Q: The target is a DUF6968 domain-containing protein from Caulobacter, possibly a single domain of it.

Target sequence: MQDDEMPVEFPDFNDEDGPPLKAGVACERTYQVVIGGAPQPLYCQWLVPEPWGSSWLCRATITMANGQIRNLKTGGVDSAQALILALQRVAADLLDGDIPAYWFDEDDDLGLPYMDLVAEDVAARKARFEAK

Starting minibinder: SRKIEVSERFKKMLDILIKFAEKYKNEFPEEEKKEAEEGLKEVKDGKLLKAFYDLLQAIFGAMVFMEDIKSKEDFIKKFGEEGKKALKVIFS

Folding the sequences together gives this model.
């Protein structure tokens, strides 16, 4: 294989700490969306689950580069389920969105968990395609 | 060009949530009713993944916050087999 360099530098893999999260944020990720031929950031944030009646709530936001914010409230029977379902719900929102989002490659799976029914179907299709 | 194909099993589970919401959304607390209405609109728009989670959350919230529902057993007593099927989808 030739030592081809990518058109842009890859980020280094190193042991430097990433930036700290704001208080109350459980996790975050920035995706890209192509608008008018240019990639623009799409920021996702999930808050630490909180009590919600007899159950738990995970609040999440999706923030577009233009400042538009979509708020999602996702319930679960405990804090773990609330967070898992919130991750899955944002994945659904982006996959069904009018403008496709991506993490690294325009065809990627967003690096988010999916409901077993959807993920199993997708994984099975990819495996059959790649096995030939 | 960005449509996600869903399995027949997914469609059957979504149909359970659709039918429950169509029949009972007017009994939900106001926030959950609005969420159910949004989910039903998303079905018509072909956004089946969003609709699934919006309907799921509307029904879950109704179970948690309806004044005459204190447990899953109360939910099943009030809504019968349709409620039991909806809960199976929510907790599957």
């Amino acid at each position: 294989m030739q030592d081809d360099e990518m058109p842009v530098e890859f980020p280094d893999f190193n042991d430097e700490d990433g930036p700290p999260l704001k208080a109350g944020v459980a996790c975050e990720r920035t995706y890209q969306v192509v608008i008018g031929g240019a990639p623009q950031p799409l920021y996702c944030q999930w808050l630490v689950p909180e009590p919600w009646g007899s159950s738990w709530l995970c609040r999440a936001t999706i923030t577009m580069a233009n400042g538009q914010i979509r708020n999602l409230k996702t319930g679960g029977v405990d804090s773990a389920q609330a967070l898992i379902l919130a991750l899955q719900r944002v994945a659904a929102d982006l996959l069904d969105g009018d403008i496709p989002a991506y993490w690294f490659d325009e065809d990627d799976d967003l690096g988010l968990p999916y409901m077993d029914l959807v993920a199993e179907d997708v994984a099975a299709r990819k495996a059959r395609f790649e096995a030939k | 060009s960005r449509k996600i194909e869903v399995s027949e099993r997914f469609k059957k589970m979504l149909d359970i949530l659709i039918k429950f919401a169509e029949k009972y959304k007017n009994e939900f607390p106001e926030e959950e009713k609005k969420e159910a209405e949004e989910g039903l609109k998303e079905v018509k728009d072909g956004k089946l993944l969003k609709a699934f989670y919006d309907l799921l959350q509307a029904i879950f919230g109704a179970m948690v916050f309806m004044e005459d529902i204190k447990s899953k057993e109360d939910f099943i007593k009030k809504f019968g087999e349709e409620g039991k099927k909806a809960l199976k989808v929510i907790f599957s």

A: Every structure and change in binding discussed here comes from a computer prediction, with nothing measured in the lab.

Q: The first trial makes L48E/F60L in the starting binder. What happens?

A: Predicted binding is reduced, so the starting design remains the incumbent. Binder position 48 hydrogen-bonds to target D96 through its backbone, which glutamate preserves. F60, on the binder's third helix, lies across target W52, S55, G75, G76 and V77, whereas leucine reaches only the glycines. Glycines leave a surface open to a flat ring, so the lost coverage is the likelier cause.

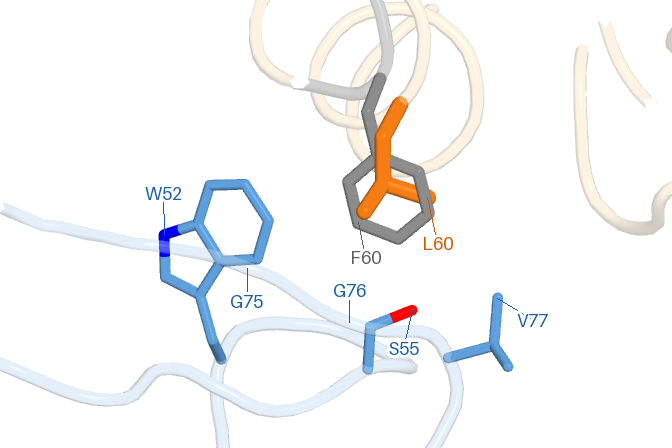
F60L beside target W52, S55 and G75–V77, with the old side chain gray, the new one orange and target residues blue. Only one of the repeated predictions is pictured each time, with dashes for its possible hydrogen bonds; the text counts only contacts that most of the models share.

Q: What about K50N/F91V?

A: Predicted binding is essentially unchanged, and neither substitution is kept. Binder K50 forms a salt bridge with target D93 but sits near the similarly positive R70. Asparagine gives up both the attraction and the repulsion, and hydrogen-bonds to target R89 and D96, perhaps an even trade. Shortening binder F91 loses its contact with target V77 at no evident net cost.

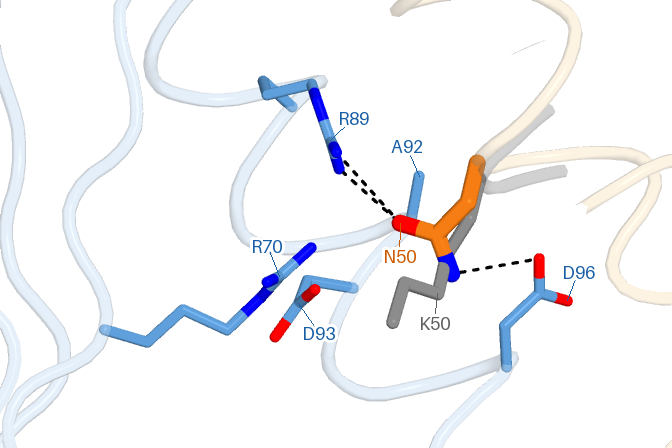
K50N with target R70, R89, A92, D93 and D96.

Q: And two histidines, K47H/L49H?

A: Computed binding holds about level, and the incumbent stays. In the binder loop before helix 3, H47 replaces a salt bridge to target D98 with a hydrogen bond. H49 leaves the leucine's contacts with target A92 and L95, but hydrogen-bonds to D96 and D121 and rests against V118. The new bonds may offset the lost nonpolar contact.

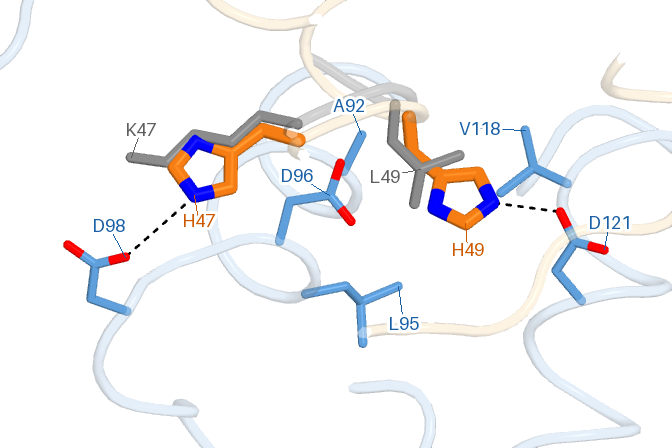
L49H and K47H among target A92, L95, D96, D98, V118 and D121.

Q: How does F10H/F60R fare?

A: It is expected to hurt, and is dropped. In binder helix 1, H10 trades nonpolar contact with target V118 for contact with D116 and L117, including a hydrogen bond to the D116 backbone. Binder R60 bonds to target Q81 and the G75 backbone but leaves W52, S55 and V77. These polar gains apparently cannot replace what the phenylalanines provide.

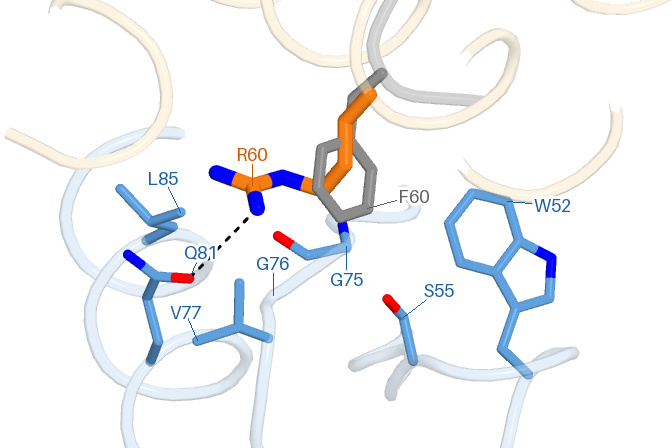
F60R with target W52, S55, G75–V77, Q81 and L85.

Q: What does R2H/E38I do?

A: Predicted affinity hardly moves, so the incumbent stands. Near the binder's N-terminus, histidine rests on target P100 as arginine does, suggesting that this contact needs no full positive charge. Binder position 38, in helix 2, has no lasting contact with the target in either form.

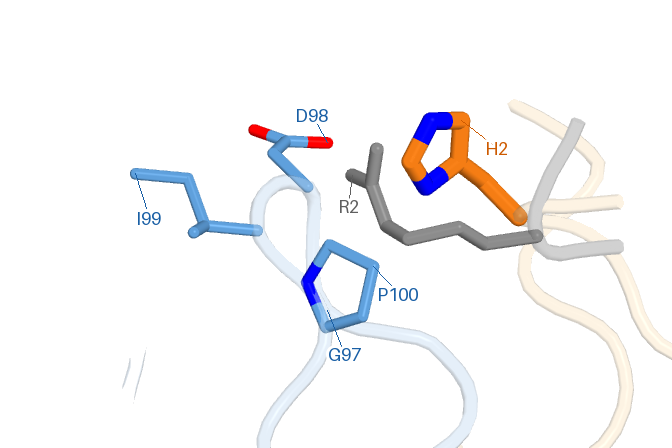
R2H near target G97, D98, I99 and P100.

Q: Next is L48V/L49N. What is the result?

A: Computed binding goes down, and the pair is discarded. Both binder positions keep their backbone bonds to target D96, and N49 still touches A92 and L95 while adding a bond to D96. Farther away, binder M13 loses target L117. The contacts give no clear explanation, and polarity at 49 is not enough of one, since histidine is tolerated there.

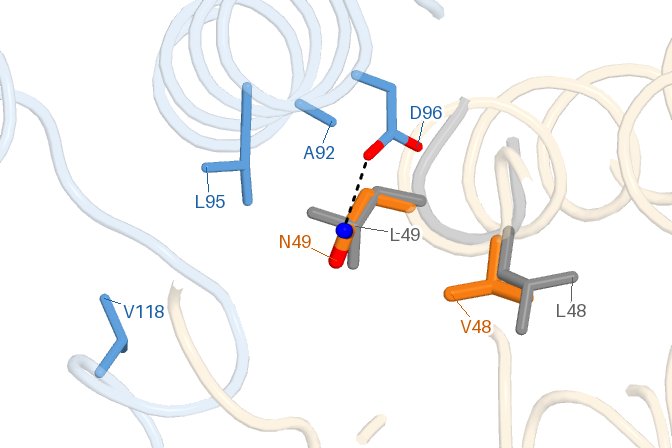
L49N and L48V beside target A92, L95, D96 and V118.

Q: How about E35Y/K47E/F52N?

A: The trio is predicted to destabilize the complex and is not adopted. Binder Y35 lies against target K73 in place of the glutamate's salt bridge to R89. Binder E47 loses the bridge to target D98 and brings negative charge toward an acidic patch. Binder N52 only grazes target M115, a good nonpolar partner for the original ring. Any of these could contribute.

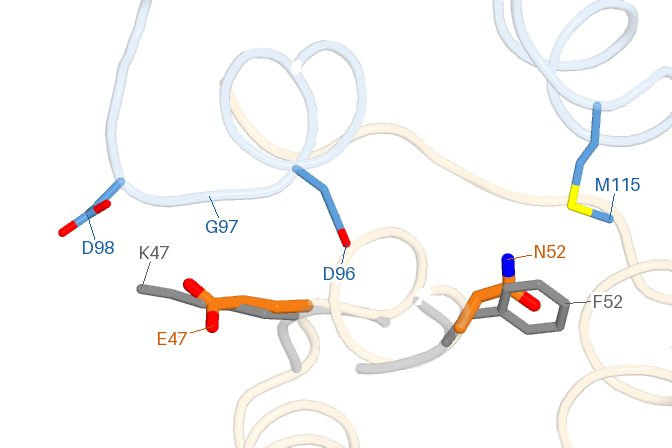
K47E and F52N with target D96, G97, D98 and M115.

Q: What follows from E35M/F60E?

A: Predicted affinity falls, leaving the incumbent in place. Uncharged M35 on the binder cannot form the salt bridge with target R89. Binder E60 loses target W52 and S55 and merely brushes G75 through V77, plausibly because a carboxylate prefers water to that surface.

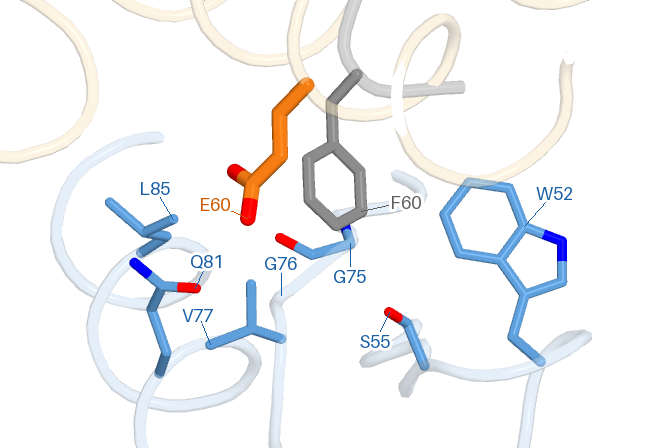
F60E near target W52, S55, G75–V77, Q81 and L85.

Q: And R2L/F60E?

A: This pair is also expected to hurt and is set aside. Binder L2 leaves target P100 and only skims R125, while E60 again makes little contact. Two losses with different partners point toward F60E, though it is never tried alone.

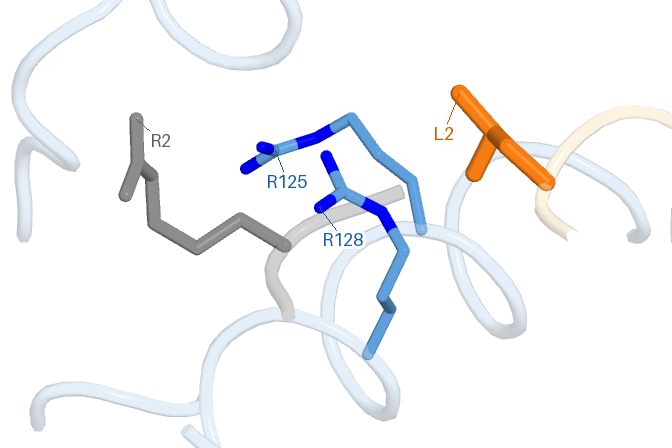
R2L near target R125 and R128, with the old binder overlaid on the new pose.

Q: What comes of M13H/F65L?

A: Predicted binding is greatly improved, and this design becomes the incumbent. In binder helix 1, H13 lies against target L117 just as methionine does. In helix 3, L65 keeps target W52 but loses G53, and elsewhere binder I4 gains contact with target D121. These modest differences do not explain so large a gain, and neither substitution can be credited separately.

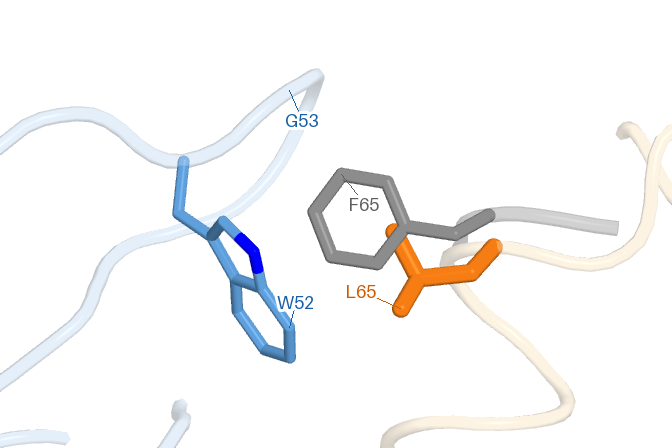
F65L beside target W52 and G53.

Q: On that design, what does K50V/F60M do?

A: Computed binding goes down, so neither is carried forward. Binder V50 gives up the salt bridge to target D93, escapes R70 and adds contact with A92. Binder M60 abandons the phenylalanine's whole patch for target L85. Since an earlier trial tolerates losing K50, the missing ring is the stronger suspect.

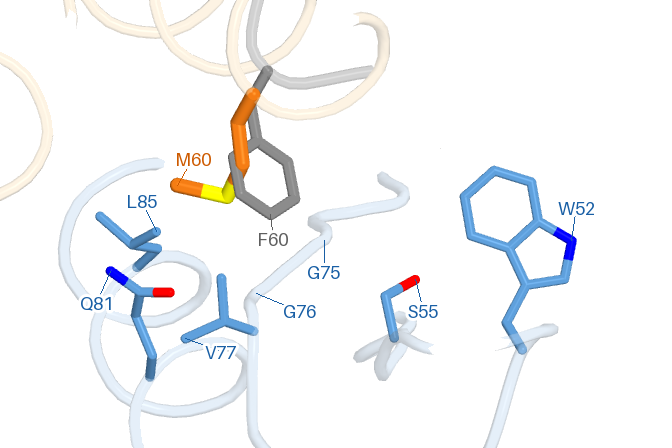
F60M with target W52, S55, G75–V77, Q81 and L85.

Q: What is the effect of R9E/Y53I?

A: Predicted binding is reduced, and the incumbent holds. In that design, binder R9 forms a salt bridge with target E120, which glutamate cannot do. Binder Y53, in helix 3, hydrogen-bonds to target Q88 and lies against Q88, R89, A92 and M115. The shorter isoleucine keeps only R89 and A92. Both charge reversal and reduced reach may matter.

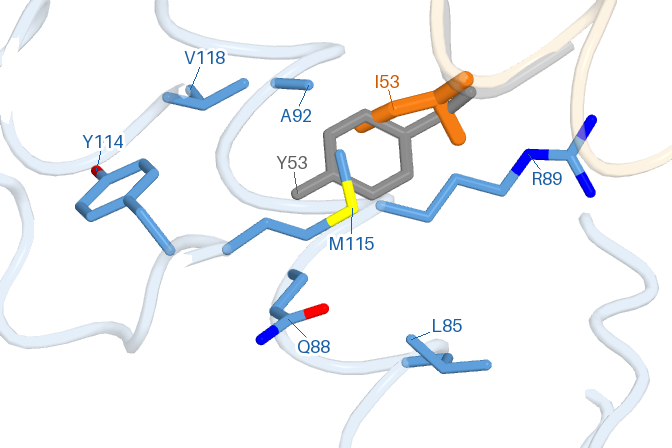
Y53I among target L85, Q88, R89, A92, Y114, M115 and V118.

Q: And E32F/Y53F/V64K?

A: Predicted affinity falls sharply, and all three are dropped. Binder F53 retains the tyrosine's packing but loses its hydrogen bond to target Q88. Binder F32 settles against target W52, and K64 adds a bond to S55. Crowding or a poorly solvated lysine near that tryptophan is conceivable, but the contacts do not account for such a drop.

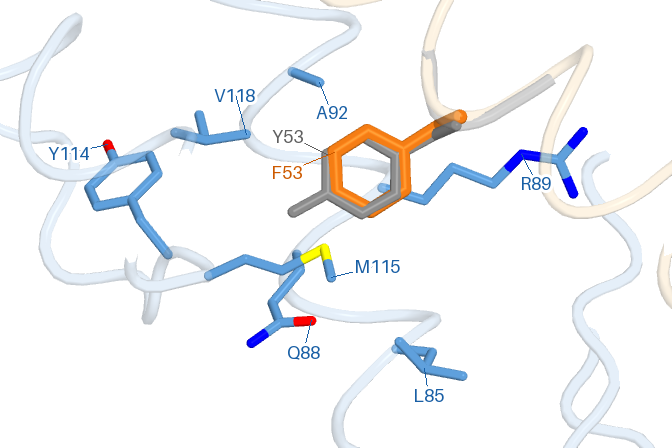
Y53F among target L85, Q88, R89, A92, Y114, M115 and V118.

Q: How does R9E/K50Y turn out?

A: It is predicted to destabilize the complex severely and is rejected. Binder E9 again forfeits the bridge to target E120. Binder Y50 touches target D93 and D96 but loses both the salt bridge and the backbone bond to D96. Asparagine and valine preserve that backbone bond, so the bulky ring may disturb how the start of helix 3 sits.

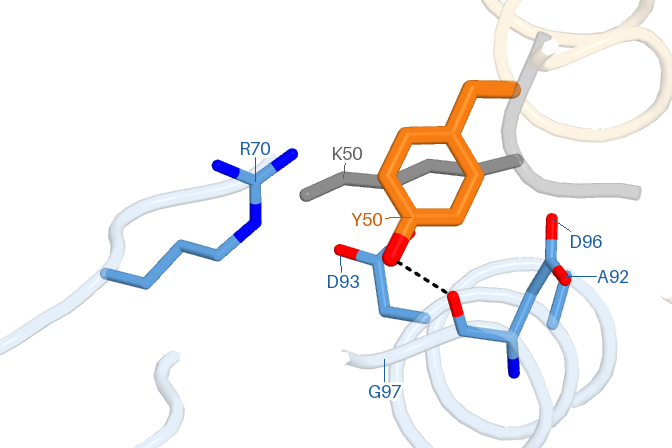
K50Y with target R70, A92, D93, D96 and G97.

Q: What about R2K/E5F/V6E?

A: These substitutions are expected to hurt, so the incumbent remains. All lie in the binder's N-terminal loop. K2 loses target P100, F5 loses the glutamate's salt bridge to target R128, and E6 sits near the acidic target D121 with little contact. The loop probably loses its hold, though no single substitution is isolated.

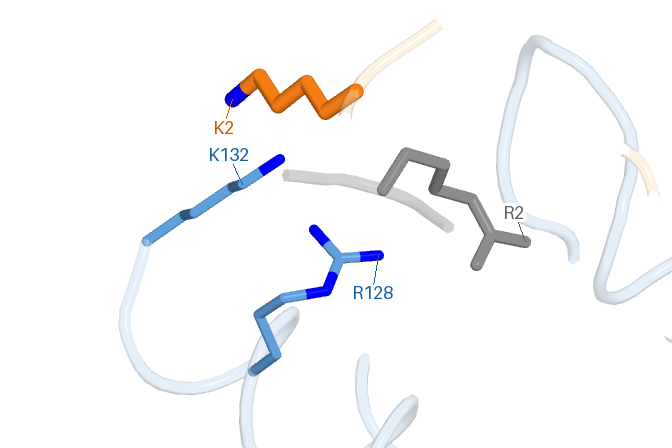
R2K near target R128 and K132, with the old binder overlaid on the new pose.

Q: What happens with H13K/D54Y/F60Y?

A: Computed binding goes down, and the set is not kept. Binder K13 still touches target L117. Binder Y60 retains most of the ring's packing and adds hydrogen bonds to target S55 and the backbone of G76 and V77. Binder Y54, however, loses the aspartate's salt bridge to target R89. That is the most visible loss, so the result says little against tyrosine at 60.

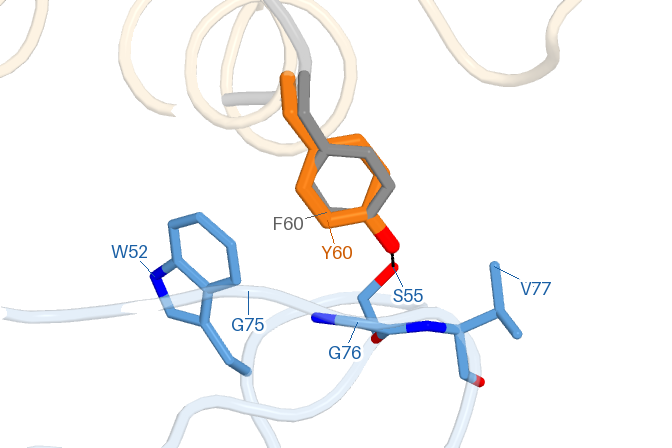
F60Y beside target W52, S55 and G75–V77.

Q: And V6F/K50V/L65F?

A: Predicted affinity rises, making this the new incumbent. Binder F6 gains nonpolar contact with target V118, while the backbone of binder R2 and K3 bonds to target R125 and R128. V50 sits against target A92, avoids R70 and keeps the backbone bond to D96. Restoring binder F65 recovers target G53. The credit cannot be divided, but K50V's presence here supports blaming F60M for their joint loss.

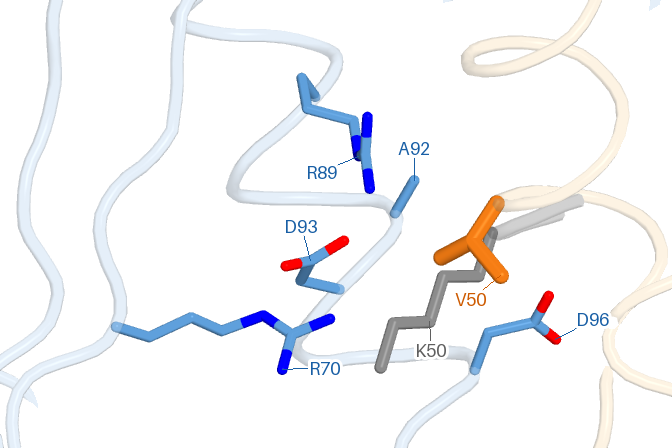
K50V with target R70, R89, A92, D93 and D96.

Q: What does Y53F/L56R do to that design?

A: It is expected to help, and both substitutions are kept. Binder F53 again preserves the packing without the bond to target Q88. In the same helix, L56 has no lasting target contact, whereas the longer arginine donates a hydrogen bond to the backbone of target G75. That bond may drive the gain. The result also suggests that Y53F's earlier large loss owes more to E32F or V64K.

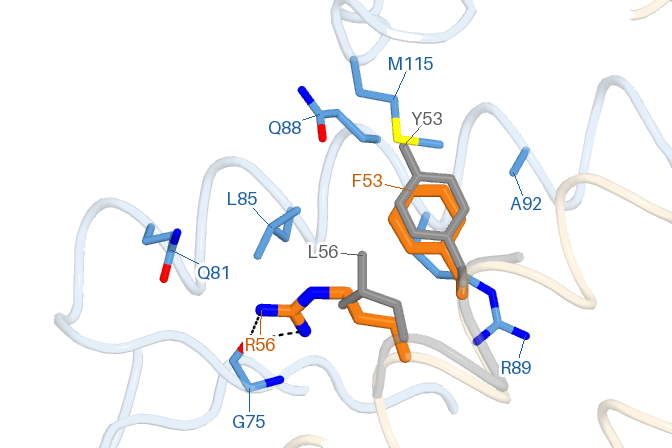
Y53F and L56R among target G75, Q81, L85, Q88, R89, A92 and M115.

Q: Which design is best overall?

A: This last one, which differs from the start by V6F/M13H/K50V/Y53F/L56R. Its predicted binding is greatly improved, and its interface is modelled with confidence.

Final sequence: SRKIEFSERFKKHLDILIKFAEKYKNEFPEEEKKEAEEGLKEVKDGKLLVAFFDLRQAIFGAMVFMEDIKSKEDFIKKFGEEGKKALKVIFS

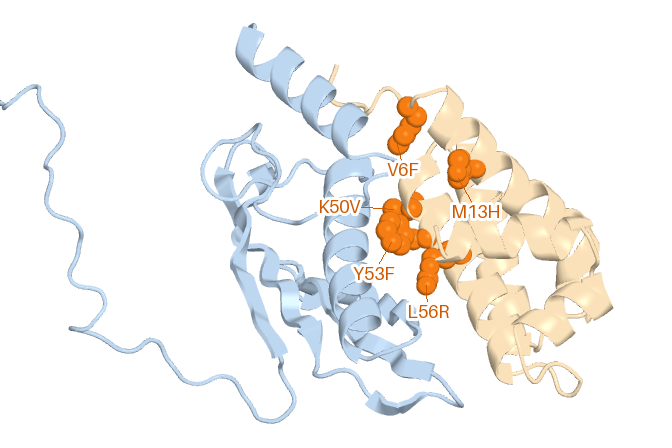
The final complex, with the target pale blue, the binder pale orange and side chains that differ from the start as orange spheres.

Q: What does this target want from a binder?

A: The predictions favor an interface built around binder helix 3, with aromatic rings on the target's flat and nonpolar patches. F60 covers target W52, S55 and G75 through V77, F53 spans target Q88, R89, A92 and M115, and F52 meets target M115 and L117. Binder positions 48 through 50 hold target D96 through their backbone, with a compact valine suiting 50. Polar support comes from binder D54 pairing with target R89, and from binder R56 and Q57 bonding to the target's G75 backbone.

At the binder's N-terminal end, the favored design places F6, R9, F10 and H13 against target L117 and V118, and pairs E5 with target R128.

The predictions argue against non-aromatic residues at binder 52, 53 or 60, a bulky ring at 50, losing the acid at 54, and new negative charge at 6, 9 or 47, near the target's own acids. Because every trial combines substitutions, these preferences are inferences, best supported at position 60.